# A minibinder against a YhcH/YjgK/YiaL family protein

The surface covered by this 91-residue helical minibinder was a patchwork of strands, loops and short helices on a YhcH/YjgK/YiaL family protein from Bacillales, with hydrophobic side chains set among charged and polar ones. Nothing here was made or tested: all structures and binding effects are predictions.

Target sequence: MIISDVKHFEQERHLWPAAVARGIDYILNRNLGDAELGRYDLEGDNGHLMYANVQESVTRPREEQIPESHRVYTDIQFLVSGEERLCFYRLNDQSIIVDNKFESHDIAFYESDPDQLETDILLKPGMFAVCFPSDIHRPNCLITESTTNKKIVIKIHKDLLHL

Starting binder: MEEIIKRVSNAIQIFADENIDSNADYARARRAAIKEVKEGIEELESTGKIPKAKLLRLYRMMAMAINLSLGDKDVLLEQLRKILKEAKALQ

Structure prediction before any mutation:
Amino acid sequence: MIISDVKHFEQERHLWPAAVARGIDYILNRNLGDAELGRYDLEGDNGHLMYANVQESVTRPREEQIPESHRVYTDIQFLVSGEERLCFYRLNDQSIIVDNKFESHDIAFYESDPDQLETDILLKPGMFAVCFPSDIHRPNCLITESTTNKKIVIKIHKDLLHL
Amino acid sequence: MEEIIKRVSNAIQIFADENIDSNADYARARRAAIKEVKEGIEELESTGKIPKAKLLRLYRMMAMAINLSLGDKDVLLEQLRKILKEAKALQ
């Protein structure tokens, strides 16, 4: 898990994997924050190495969300507008998959255990979180009330990260 | 009960439109379909007649549909049909 923001990005970018830094550069240089909803191919044939989803979502209570992870791609979750509670925990021996779609969709859903301790990230506009395959994350949770959010999810293929 | 069935059926019907020709068209249609499902569950919740556990199951199914379907109409339709089946079972 990496948590950062665009205000400090230029000072800190040398600390991040090069592909993560390029993902943020694509958001800024292509002005994806103002782009229409949809997919944007960034690197590789049809974006298979890196692509962006510009999306809108409505936040809801944590208990209505389901923990998920990816196996092939790493997420950059960049908040454009609104606010989001991103909950996560690190993959461990107690993690139970309840719906495995890794092969077809690069996603698995995990048991929502109320006793699983999670770390909460409070995302504001211009902040981003990097979710590795080992970060089991629960997106789209509200902070205090439901908001309609615009966000950009960059998908970075594991080959660009040597995972 | 009948309102959520109508709402989820309307969400599925959006994709009977033959003009889903781009990623932007799909993103717009998907947003509309998810909104129908959300409003259907909220209307059901507002009746005060449905157990919290069953409402939570519907909301979690909607969350899964959202997260699975970011570029795949067939996956979205599959998930909407599962939600429709669950809604009918509440009768």

The binder met this surface mainly through its second and third helices, the loop after them and part of helix 4. Each trial modified the baseline, meaning the best design up to that point.

## The contact with target R60

The first trial replaced K with L at position 38, in helix 2, and predicted binding went up. The lysine had only grazed target R60, whereas the leucine packed against it. Removing a positive charge beside an arginine, while offering its aliphatic stem a hydrophobic partner, probably helped. This became the baseline.

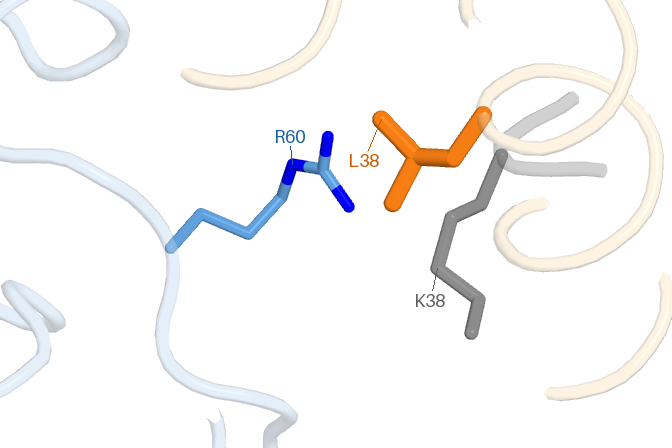
K to L at position 38 beside target R60, with the old side chain gray, the new one orange and target residues blue. Each close-up shows one of several predicted models, with close polar atoms joined by dashes; only those that persist from model to model count as bonds in the text.

## Helix 3 and the loop beyond it

With L to A at position 68 and L to E at position 70, binding probably deteriorated. In helix 3, L68 had lain against target K101, H105 and F109; alanine reached only F109. In the loop, E70 traded packing on target Q55 for hydrogen bonds to N53 and Q55, while binder R31 gained contact with target L37. Lost packing may have outweighed these gains, but the two replacements could not be judged separately.

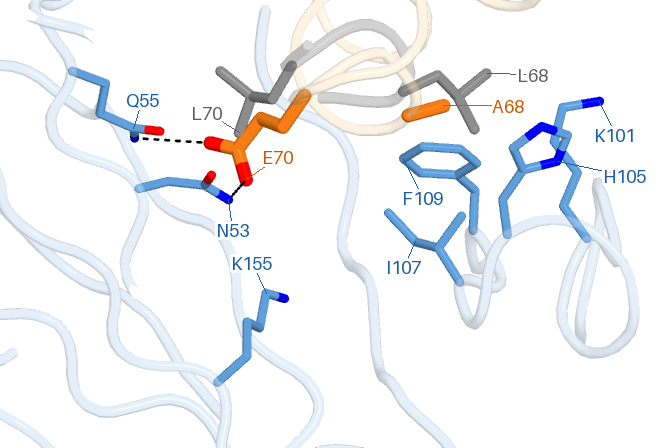
L to A at position 68 and L to E at position 70, with target N53, Q55, K101, H105 and F109.

Changing R to L at position 60, in helix 3, made the predicted affinity fall sharply. The binder's arginine had hydrogen-bonded to the backbone of target E63 and packed on E64. The variant had no reliable pose, perhaps because a leucine side chain cannot donate that bond.

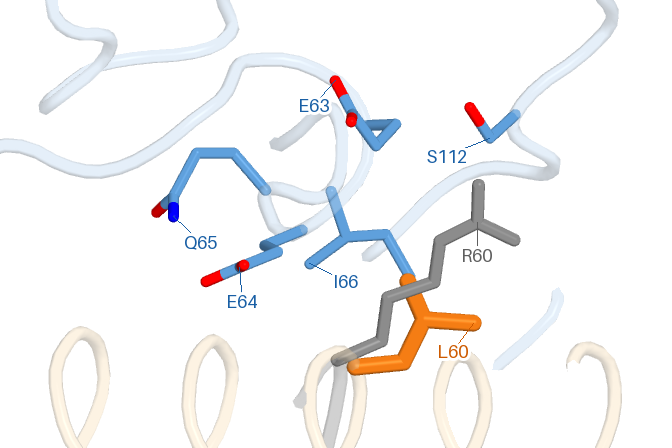
R to L at position 60, laid onto the earlier pose, with target E63, E64 and I66.

The variant with L to T at position 68 was modelled as a far weaker binder. No dependable pose remained. Threonine is short, polar and less comfortable in a helix, so it was probably a poor substitute for leucine against target K101, H105 and F109.

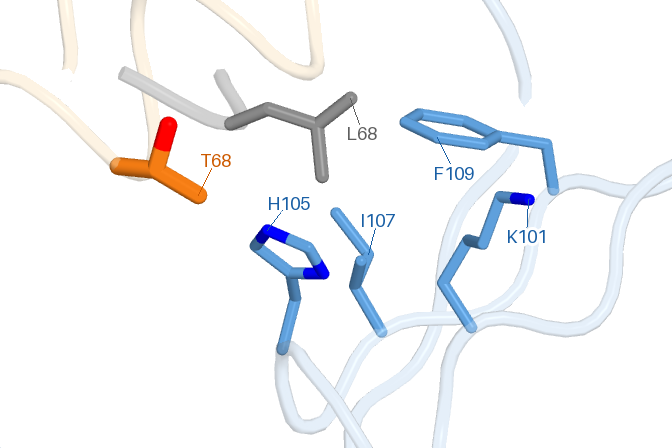
L to T at position 68, with target K101, H105, I107 and F109.

## Contacts with target L37, H105 and F109

With A to K at position 27, in helix 2, the design was expected to bind much less tightly than the baseline. Alanine had sat against target L37, and the lysine variant could not be placed with confidence. A long, charged side chain presumably did not fit that close hydrophobic contact.

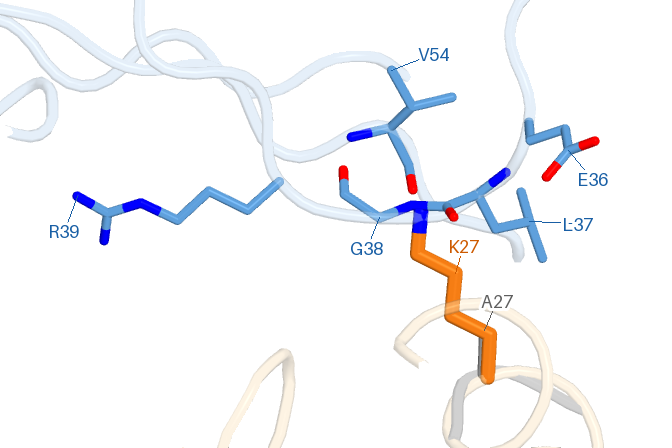
A to K at position 27, laid onto the earlier pose, with target E36, L37, G38 and R39.

Predicted binding after V to G at position 75 was far worse than the baseline's. Valine had packed against target H105 from helix 4, whereas glycine made no lasting contact. Glycine may also have loosened the helix.

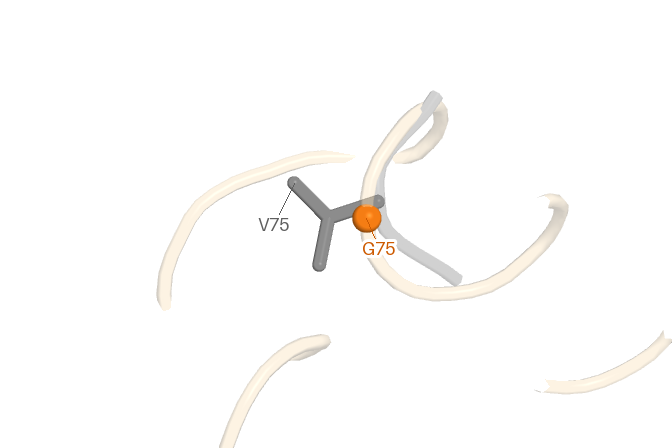
V to G at position 75, with the old binder laid onto the new pose and no target residue near enough to draw.

Next came M to F at position 64, in helix 3, and computed binding dropped steeply. Methionine had nestled among target I66, D99 and F109; with phenylalanine, the pose was uncertain. Both are hydrophobic, so I suspect shape mattered: a flexible chain can settle where a rigid ring cannot.

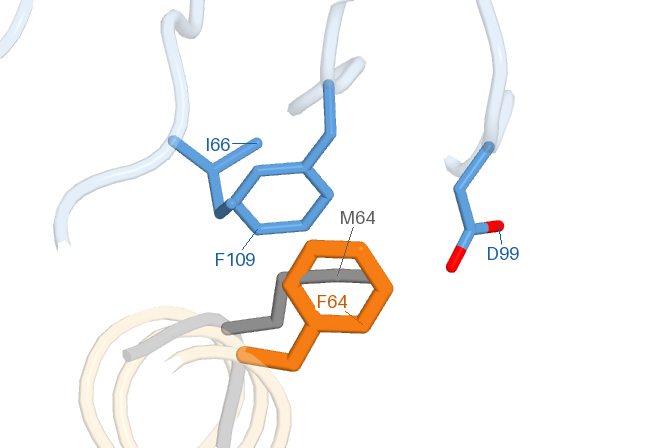
M to F at position 64, with target I66, D99 and F109.

## The acidic residues E56, E63 and E64 of the target

For R to A at position 31, in helix 2, binding probably remained about the same. The arginine's salt bridge to target E56 disappeared, and alanine formed no stable contact in its place. The ion pair apparently added little, as often happens when water competes for the charges.

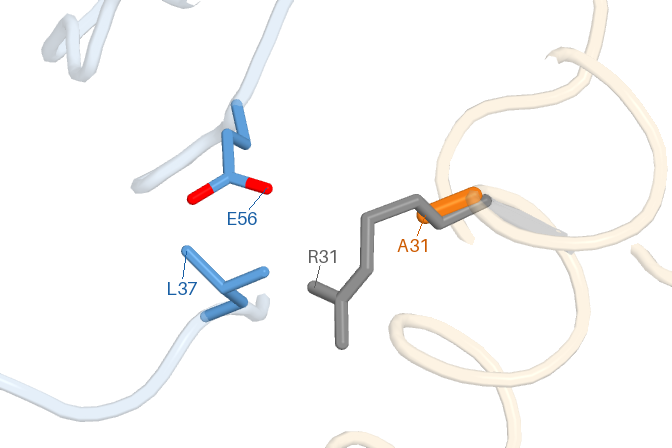
R to A at position 31, with target L37 and E56.

Replacing L with P at position 56 lowered the predicted affinity drastically. Leucine had rested on target E63, and the proline variant had no convincing pose. Proline lacks the backbone NH that a helix needs, so it may have distorted helix 3.

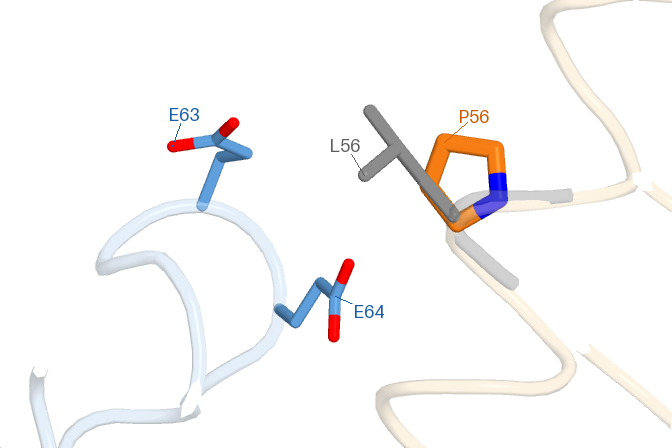
L to P at position 56, with target E63 and E64.

## Around target N53 and H105

The variant with L to V at position 70 appeared, in the model, to be a stronger binder. This loop residue moved its packing from target Q55 to N53. The compact, branched valine may have sat better against the strand, although the contacts alone did not explain the gain. It joined L38 in the baseline.

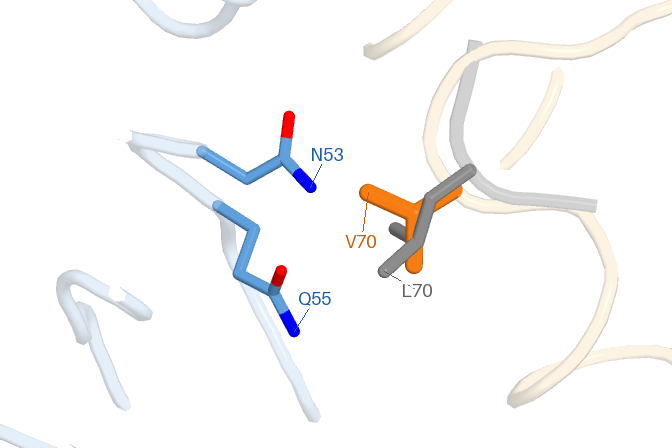
L to V at position 70, with target N53 and Q55.

With L to Q at position 68, predicted binding was much looser than the baseline's. Glutamine kept target H105 but lost K101 and F109, and the pose shifted. Binder L56 and R60 lost their contacts with target E63, and A63 left target Q65. Binder Y59 and R60 picked up target I66, while binder E42 came close to the like-charged E64. Taken with the alanine and threonine variants, this suggested that position 68 needed leucine's hydrophobic bulk.

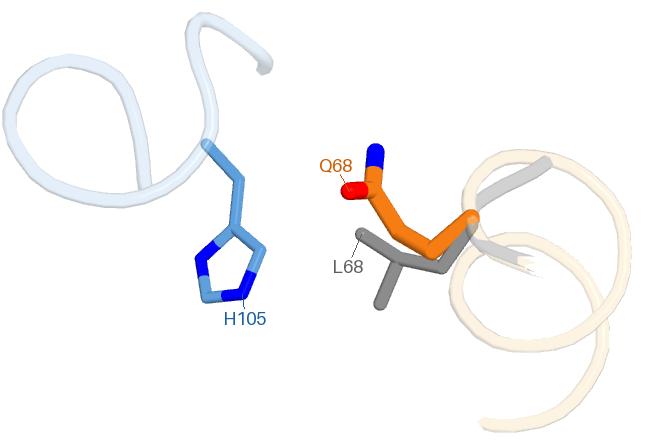
L to Q at position 68, with the old binder laid onto the new pose and target H105 drawn.

## The target strand from L37 to Y40

Computed binding after R to D at position 28, in helix 2, was on par with the baseline. Neither residue held a persistent contact with the target, which probably explains why reversing the charge mattered so little.

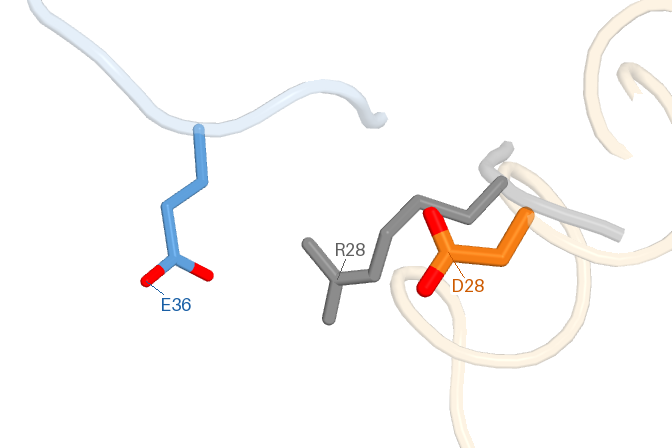
R to D at position 28, with target E36.

The next trial combined A to H at position 24 with G to N at position 71, and predicted binding went up. In helix 2, A24 had only brushed target E36 and L37; histidine packed on E36 and Y40 and hydrogen-bonded to the L37 backbone. In the loop, G71 had made no regular contact; asparagine packed on target R39 and hydrogen-bonded to N53.

Elsewhere, binder N23 gained packing and a backbone hydrogen bond with target R39, binder R31 packed on L37, and binder K82 no longer lay near the like-charged K101. Larger polar side chains seemed to suit these exposed strands, but neither replacement could be credited alone. Both entered the baseline.

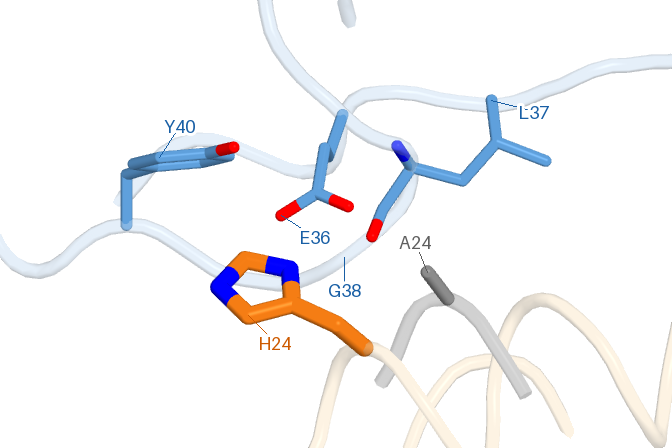
A to H at position 24, with target E36, L37, G38 and Y40.

## Helix 3 along target E63 to E68

For L to F at position 56, binding was probably little changed. The ring packed on target E63 and E64 as leucine had. Binder R60 gained a hydrogen bond to target S112 but lost I66, binder L38 lost target R60, and binder M64 lost D99. There seemed to be room for a larger residue, with no net benefit.

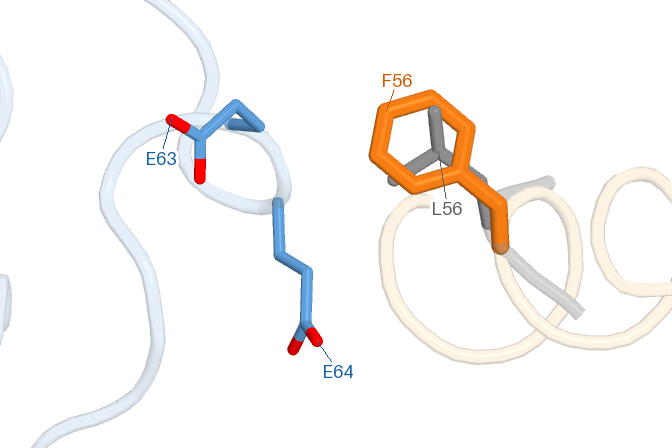
L to F at position 56, with target E63 and E64.

When R was changed to Q at position 60, the predicted affinity held steady. Glutamine preserved the hydrogen bond to the target E63 backbone and the packing on E64 and I66. Set beside the leucine result, this implied that a long hydrogen-bond donor mattered more than positive charge.

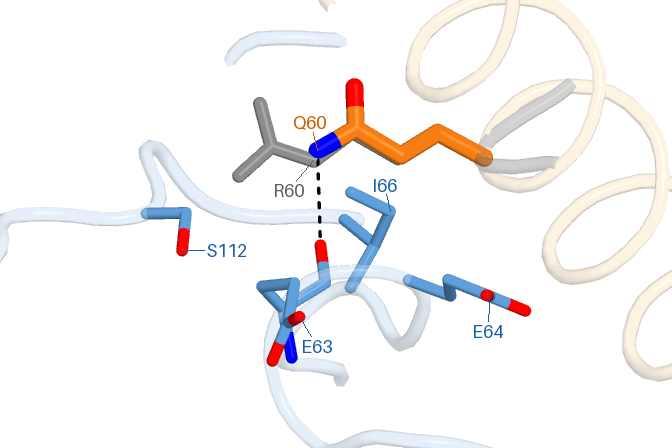
R to Q at position 60, with target E63, E64, I66 and S112.

The variant with L to N at position 56 looked no different in modelled binding strength. Asparagine scarcely reached target E63 and E64, and binder D72 lost its packing on target H105. Leucine's contacts therefore seemed dispensable, supporting the idea that proline had disturbed the backbone.

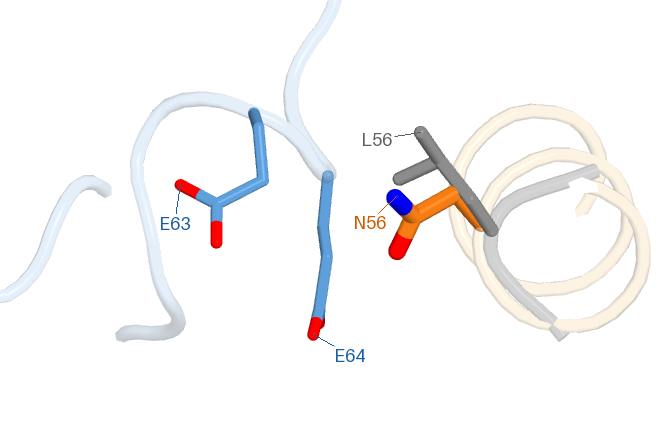
L to N at position 56, with target E63 and E64.

With L to M at position 38 and N to L at position 67, the design was expected to bind far less tightly than the baseline. L38 had packed on target R60, while N67, in helix 3, had hydrogen-bonded to target E68 and packed on E68 and F109. No trustworthy pose emerged. Putting leucine against the E68 carboxylate is a plausible cause, but methionine may have contributed.

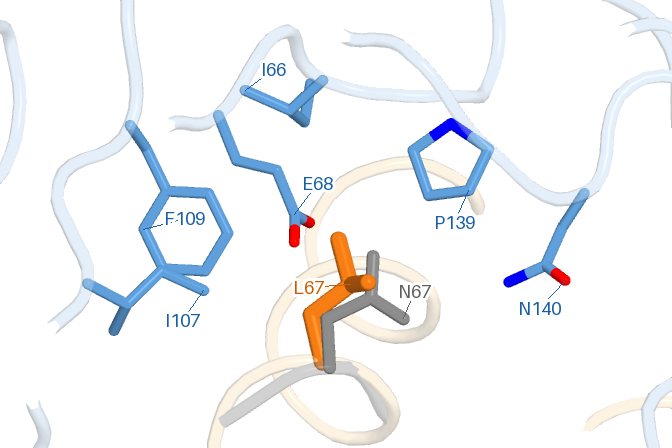
N to L at position 67, laid onto the earlier pose, with target I66, E68 and F109.

## The whole interface

The best design carried four replacements: K to L at position 38, L to V at position 70, A to H at position 24 and G to N at position 71. It was predicted to bind far better than the starting design, with a confidently modelled interface.

Final binder: MEEIIKRVSNAIQIFADENIDSNHDYARARRAAIKEVLEGIEELESTGKIPKAKLLRLYRMMAMAINLSVNDKDVLLEQLRKILKEAKALQ

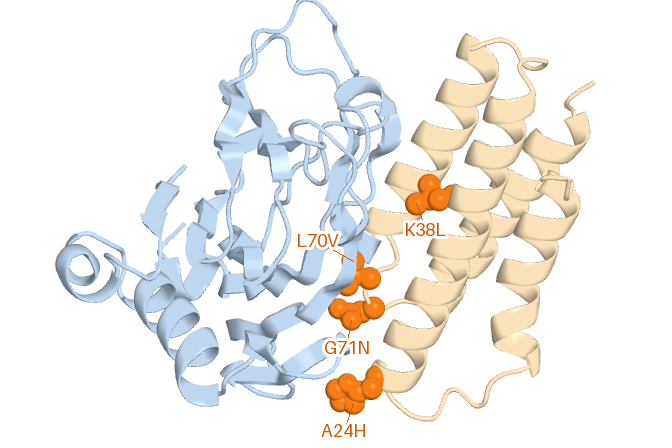
The final complex, with the target pale blue, the binder pale orange and the side chains that differ from the start as orange spheres.

The predictions favored a close-fitting hydrophobic set on the binder: small A27 against target L37, flexible M64 among I66, D99 and F109, L68 against K101 and H105, and V75 on H105. Around these, they preferred leucine to lysine at position 38, beside target R60, and valine to leucine at position 70, beside N53.

Among the polar contacts, they favored a long donor, R or Q, at binder position 60 for the target E63 backbone. H24 and N71 were favored as a pair along target E36 to Y40 and N53, and N67 seemed worth keeping opposite target E68, though it was never changed alone. Binder positions 28, 31 and 56 allowed some freedom.

The predictions argued against lysine at binder position 27, proline at 56, leucine at 60, phenylalanine at 64, small or polar residues at 68, and glycine at 75.